Substitutions in an antibody Fv against a GIY-YIG nuclease

The starting design is an antibody Fv modelled against a GIY-YIG nuclease family protein from Flavobacteriaceae. Every structure and binding change described here is a computed prediction, not a measurement.

Target: MPYCYILYSPSKNTYYTGFTQTDLTDRISKHNSGFYDKTYSSYCNDWTLYLSIECNDVNQAIKIEKHIKRMKSKVYITNLKKYPEMVDKLLDL

Starting design: VH: QVQLQESGPGLVKPSETLSLTCAVSGHSRTRGANWGWIRQPPGRGLEWIGSIPGKSWTNTNPSLKSRATISVDTSKNQFSLKLNSVTAADTAVYYCARNLYNLERYVYWGQGTLVTVSS VL: DIQLTQSPSFLSASVGDRVTIICRASQGIDNDLAWYQQKPGKAPKLLIYAGDILLSGVPSRFSGSGSGTEFTLTISSLQPEDFATYYCQQDLGDTPTFGQGTKVEIK

The two are predicted to dock like this:
Amino acid sequence: MPYCYILYSPSKNTYYTGFTQTDLTDRISKHNSGFYDKTYSSYCNDWTLYLSIECNDVNQAIKIEKHIKRMKSKVYITNLKKYPEMVDKLLDL
Amino acid sequence: QVQLQESGPGLVKPSETLSLTCAVSGHSRTRGANWGWIRQPPGRGLEWIGSIPGKSWTNTNPSLKSRATISVDTSKNQFSLKLNSVTAADTAVYYCARNLYNLERYVYWGQGTLVTVSS
Amino acid sequence: DIQLTQSPSFLSASVGDRVTIICRASQGIDNDLAWYQQKPGKAPKLLIYAGDILLSGVPSRFSGSGSGTEFTLTISSLQPEDFATYYCQQDLGDTPTFGQGTKVEIK
């Protein structure tokens, strides 16, 4: 099942957006262990799941991930969790 | 309307396994629904046991992780909890609950079922 | 784990009173806080999520405010059906946690 996900690091007060077709728990563990050491996610080791968006297919997950990254806005990210209807709009892209 | 109903034995002996099922009925149009178990000892506060945020993984309270198993049977529209090696401290009202967006914001609750652990 | 502490634990009030309940978090949780109402023998009922958003069907006399580490539930004019226990709950951490509850009783 493909997901677009957003992680939060309390220590760095920052967010990371990604996508996966695999288990989110395993994916987060890999982010925290530095498995993806050439990505922004290796900047932090205390990632927690902030929001997950179950997608219909991998193309939708990638499209949503790119949209969220393009916004470059912590406020946009926190609003996605605060207002579920914004997630509904993303699923209709 | 989504409706939830817990079922299972009301009395469990110490060291045995507590086993509960939540039957789900009603229409849901919500993507990414989150299923959870929450318990409340008599006269006490609420404790989150765990949830299934997606179809293939579970999230469990670390204090219960070694004893608790949470599962879903989508063919029966059922959500289950097994808690091994129970003691009197596990006596509580057990609630199943559901949210709309893989968030721990429980909108739909069952009525709750009291499970007493006693010799 | 993120610990939530409610103030007061007990509150005695009359119909028509303005009631204020505070929830404090052991670390910053942005606006990721919910409020539940629970009556004896019943399941909790979600009132407010994300700090200040009323769930559909919740009376407008209920309001939430705050962010970070301190949050407030306010009932602007207490009604007979509002005598209950209120819980805050955070959903930022990997393990959701609840406050210890605030029981609102008839004076």

Binder residues carry H: (heavy) or L: (light), and target residues have no prefix. Numbering runs sequentially along each chain.

CDR-H3 rests on L51, K81, P84 and D88, while CDR-H2 covers Y3 and L24. The light chain pairs aspartates with K81 and K82, and its CDR-L3 lies across the strand residues Y8, T48 and Y50. Each step modifies the reference, the best design so far, and is judged against it.

1. We begin with Y to F at position H:101 in CDR-H3, where tyrosine lies against P84 and hydrogen-bonds to D88. If this substitution were made, binding would probably be severely compromised. The variant cannot be placed reliably. A wholly nonpolar ring may be a poor neighbour for the D88 carboxylate.

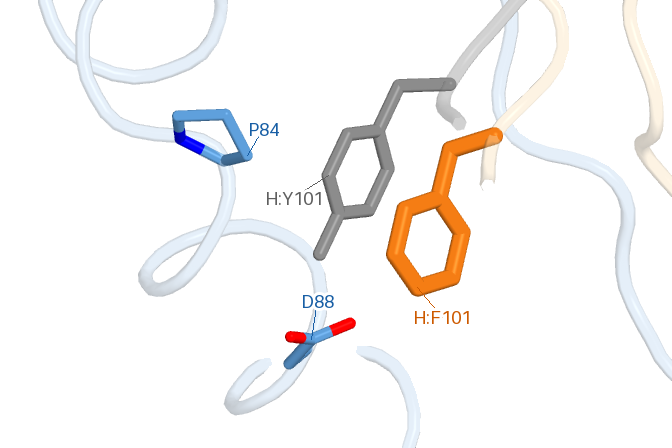
Y to F at position H:101, overlaid on the reference pose, with the old side chain gray, the new orange, and target residues P84 and D88 blue. Each close-up shows one of several predicted models, with close polar atoms joined by dashes; some don't hold up in repeat predictions, and the text doesn't count them.

2. Next is Y to E at position L:49, a framework residue touching P84. The computed result is much weaker binding. No dependable pose emerges, but a carboxylate is plausibly a poor replacement for an aromatic face against proline.

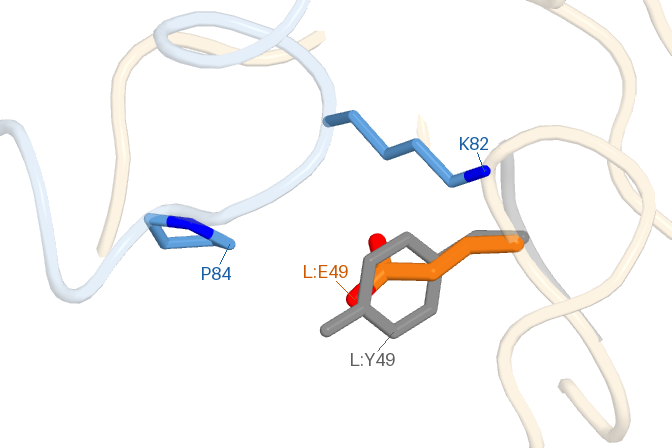
Y to E at position L:49, overlaid on the reference pose near K82 and P84.

3. In CDR-H2, W to Y at position H:57 replaces the ring covering Y3 and L24. The model expects improved binding, and this becomes the reference. Tyrosine keeps L24 and trades Y3 for L49, while L:D91 loses its salt bridge to K81. A smaller aromatic ring with a polar tip may fit these leucines better.

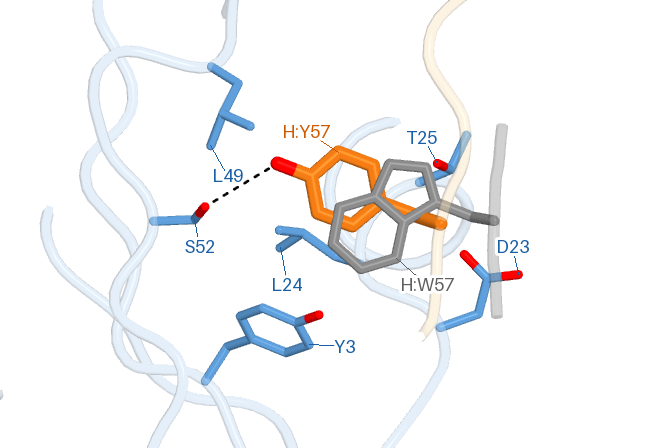
W to Y at position H:57, with Y3, L24 and L49.

4. G to R at position H:54 alters a CDR-H2 glycine that only grazes Y3 and E54. Computationally, the variant binds far less favorably than the reference. Its placement is uncertain; perhaps the loop needs glycine's flexibility or lacks room for arginine.

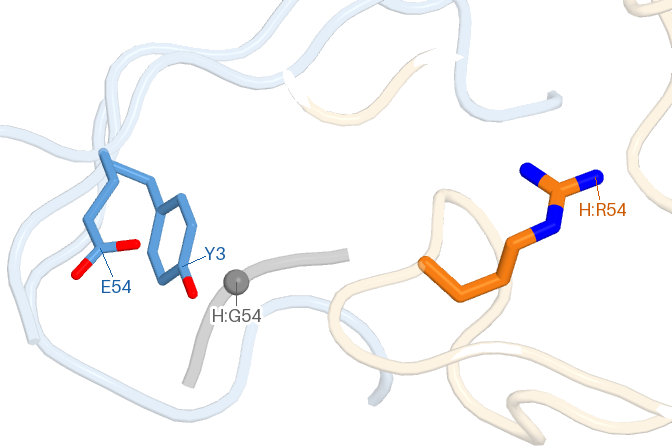
G to R at position H:54, overlaid on the reference pose near Y3 and E54.

5. D to T at position L:91 changes a CDR-L3 residue whose backbone hydrogen-bonds to K81. With this change, binding would probably suffer greatly. There is no trustworthy pose, but negative charge near K81 may matter even without a direct salt bridge.

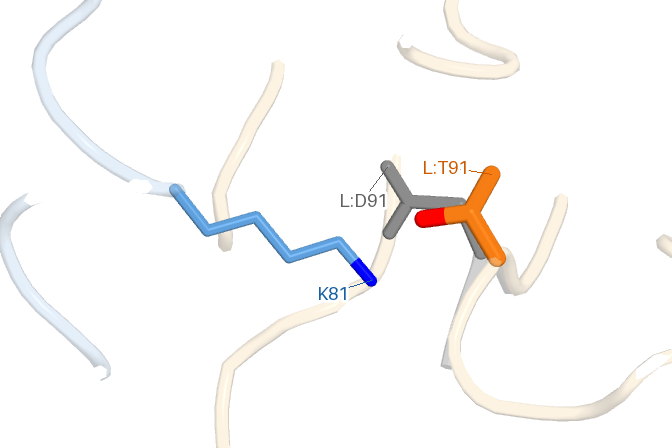
D to T at position L:91, beside K81.

6. This step combines L to R at position H:103 with D to N at position L:30. The CDR-H3 leucine touches K81 and P84, and the CDR-L1 aspartate brushes T78. Weaker binding is computed. L:N30 hydrogen-bonds to Y15, while H:R103 sets its positive charge against K81. Repulsion is a plausible cause, though neither substitution is tested alone.

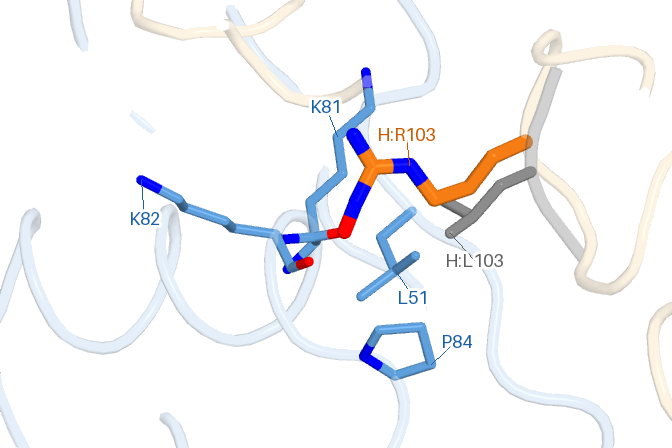
L to R at position H:103, with L51, K81 and P84.

7. L to F at position L:92 enlarges the CDR-L3 side chain resting on Y8 and Y50. Given this substitution, the model expects diminished binding. Phenylalanine meets the same tyrosines, so the contacts do not explain the loss.

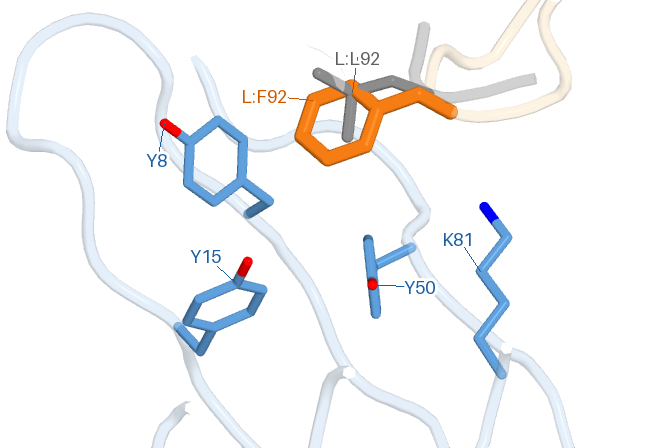
L to F at position L:92, with Y8 and Y50.

8. I to R at position L:53 replaces a CDR-L2 residue lying against K82 and Y83. In the calculation, binding compares very unfavorably with the reference. Arginine keeps both neighbours, hydrogen-bonds to the K82 backbone and forms a salt bridge with E85. These gains leave the loss unexplained, although stripping water from a flexible, charged side chain can be costly.

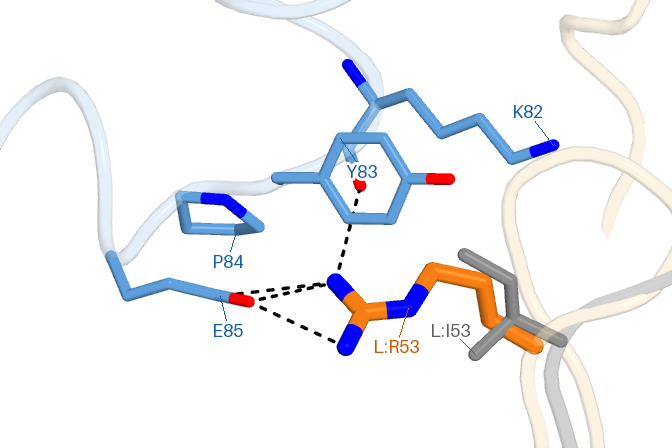
I to R at position L:53, with K82, Y83 and E85.

9. R to M at position H:29 comes with Y to F at position H:57. The CDR-H1 arginine forms a salt bridge with D88, and the tyrosine touches L24 and L49. If both were made, binding would probably be badly compromised. No reliable pose results. Losing the charge, the hydroxyl or both could be responsible.

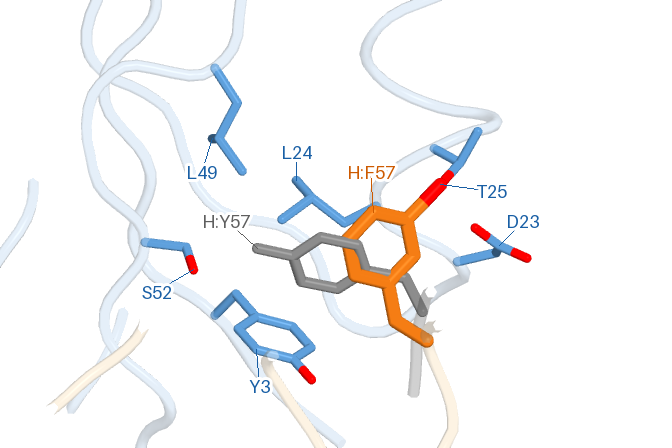
Y to F at position H:57, with L24 and L49.

10. L to P at position L:92 again replaces the leucine on Y8 and Y50. The calculation gives much weaker binding. The variant has no well-defined placement; proline may distort CDR-L3 while offering the tyrosines less surface.

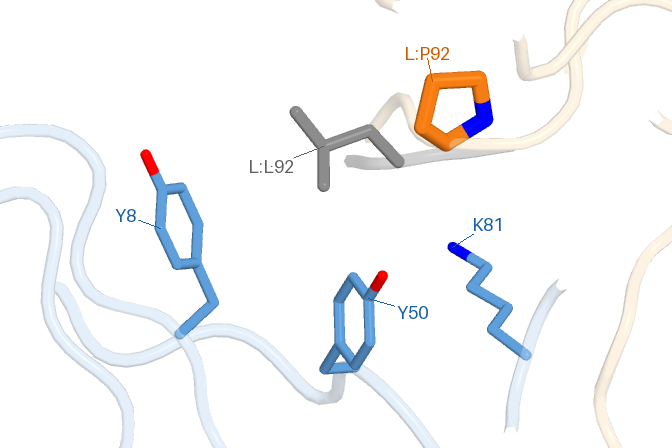
L to P at position L:92, with Y8, Y50 and K81.

11. Y to D at position H:57 exchanges the ring on L24 and L49 for a short acid. The model expects greatly diminished binding. The pose is uncertain, but a carboxylate presumably cannot cover these leucines as tyrosine or tryptophan can.

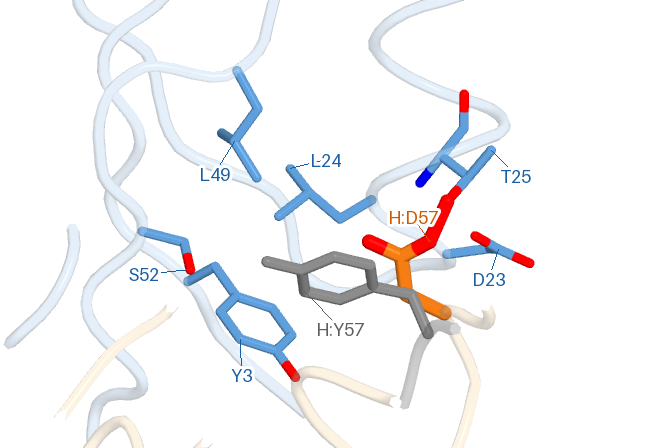
Y to D at position H:57, with L24 and L49.

12. Y to H at position H:101 revisits the tyrosine contacting P84 and D88. Computationally, this variant binds comparably to the reference, which is retained. Histidine stays on P84 without bonding to D88. That hydrogen bond therefore seems dispensable, and the contrast with phenylalanine suggests that a ring with some polarity is what counts.

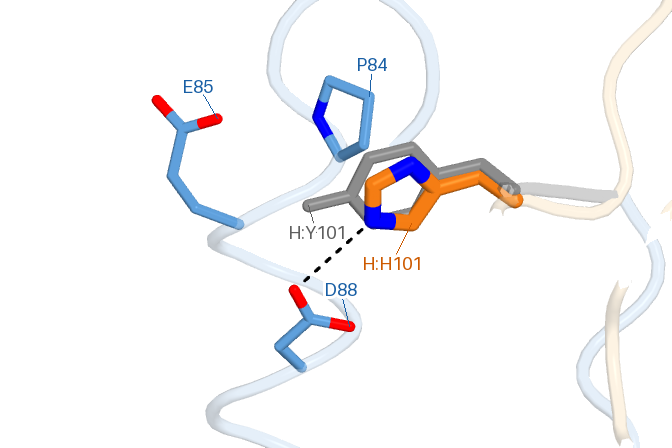
Y to H at position H:101, with P84, E85 and D88.

13. Y to L at position H:57 is paired with A to L at position L:50. The tyrosine contacts L24 and L49, and the CDR-L2 alanine sits against K82. With both changes, binding would probably fall sharply. The complex cannot be modelled with confidence. The missing ring, crowding near K82 or both may contribute.

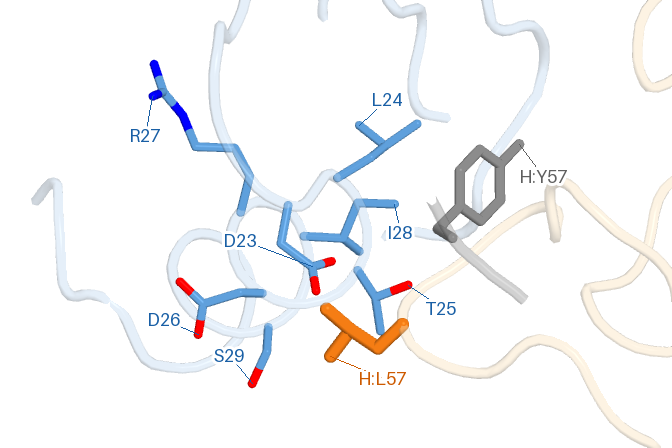
Y to L at position H:57, overlaid on the reference pose near L24, T25 and I28.

14. L to S at position H:103 shortens the side chain touching K81 and P84. Computed binding is much weaker. Serine scarcely reaches K81. H:Y57 gains contact with I28 and L:D91 regains its salt bridge to K81, but apparently these cannot replace leucine's nonpolar bulk.

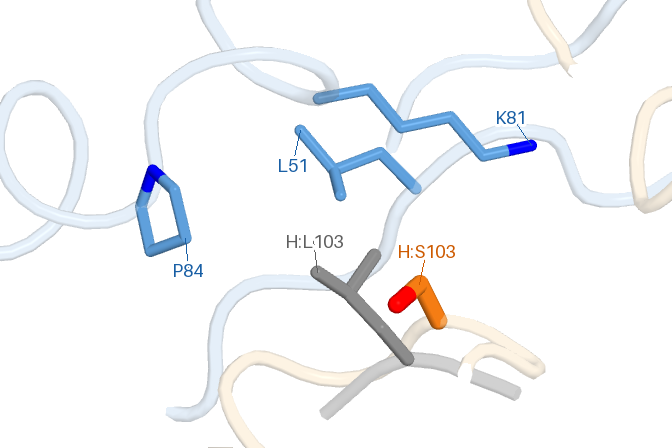
L to S at position H:103, with L51, K81 and P84.

15. G to T at position L:93 adds a side chain where CDR-L3 has no lasting target contact. The model expects improved binding, and the substitution joins H:Y57 in the reference. Threonine rests on T48, although L:L92 leaves Y50. In the heavy chain, H:S56 gains hydrogen bonds to L24 and T25, and H:Y57 reaches I28. The benefit may combine local packing with a shift in how the Fv sits.

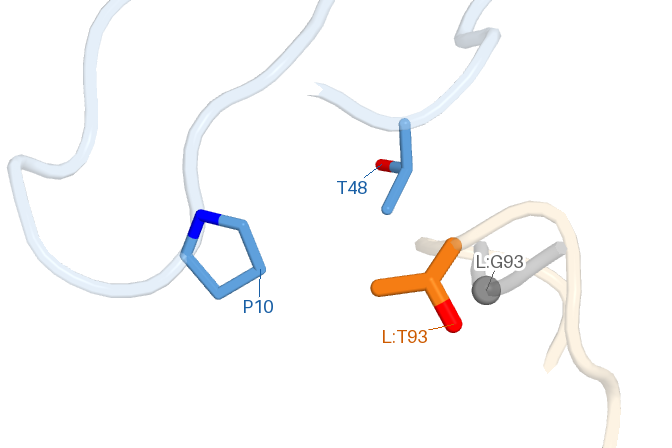
G to T at position L:93, with P10 and T48.

16. D to Y at position L:91 replaces the aspartate whose backbone bonds to K81. Modelled binding is far less favorable than in the reference. Tyrosine keeps that bond and leans on K81. L:L92 regains Y50 and bonds to K81 through its backbone, while H:T58 loses its hydrogen bond to T25. As with threonine, the missing negative charge is a likely cause.

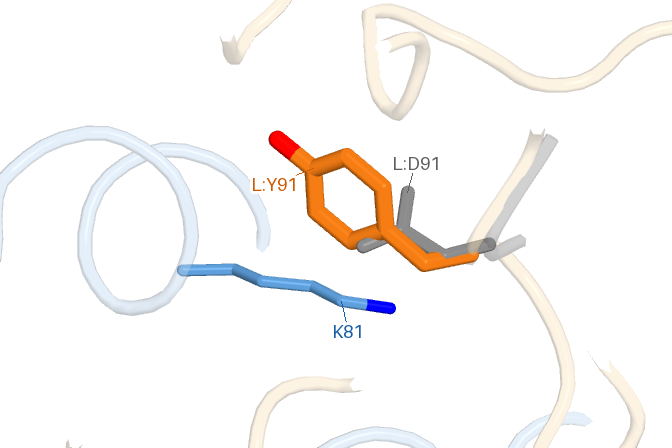
D to Y at position L:91, beside K81.

17. P to D at position H:53 is combined with D to N at position L:30. The CDR-H2 proline has no persistent contact, and the aspartate skims Y15 and T78. If both were made, binding would probably improve, so both enter the reference. H:D53 hydrogen-bonds to Y3, and L:N30 to Y15. H:R31 now bonds to the P84 backbone, H:K55 meets E54 and H:S56 meets Y3, while H:S56 loses a bond to L24 and H:Y57 leaves T25 and I28. Polar partners for the target's tyrosines may explain the gain, but neither substitution can be credited alone.

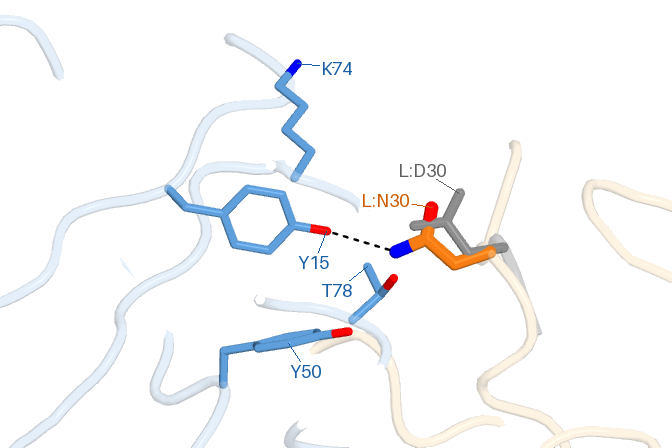
D to N at position L:30, with Y15 and T78.

The best design overall carries H:D53, H:Y57, L:N30 and L:T93. It is predicted to bind far better than the starting design, with a confidently modelled interface.

Final design: VH: QVQLQESGPGLVKPSETLSLTCAVSGHSRTRGANWGWIRQPPGRGLEWIGSIDGKSYTNTNPSLKSRATISVDTSKNQFSLKLNSVTAADTAVYYCARNLYNLERYVYWGQGTLVTVSS VL: DIQLTQSPSFLSASVGDRVTIICRASQGINNDLAWYQQKPGKAPKLLIYAGDILLSGVPSRFSGSGSGTEFTLTISSLQPEDFATYYCQQDLTDTPTFGQGTKVEIK

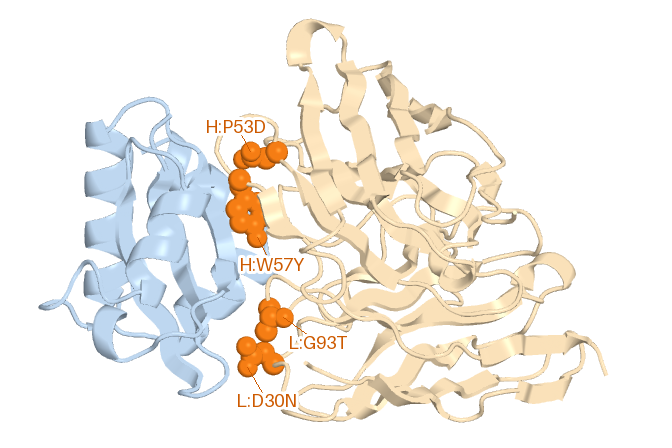
The final complex, with the target pale blue, the binder pale orange and side chains that differ from the start as orange spheres.

Around the target's K81 and K82, the predictions favor acidic residues alongside nonpolar packing. L:D32 and L:D52 supply salt bridges, and L:91 prefers aspartate to threonine or tyrosine. Leucine suits H:103 and isoleucine suits L:53. Near P84, the favored side chains are rings with some polarity: tyrosine at L:49, and tyrosine or histidine at H:101.

Across the strands, the predictions favor tyrosine at H:57 against L49, leucine at L:92 against Y8 and Y50, and threonine at L:93 against T48. H:D53 and L:N30, taken together, suit Y3 and Y15 as short hydrogen-bonding partners. The predictions argue against arginine at H:54, L:53 and possibly H:103, acids at H:57 or L:49, serine at H:103, phenylalanine at H:101, and phenylalanine or proline at L:92.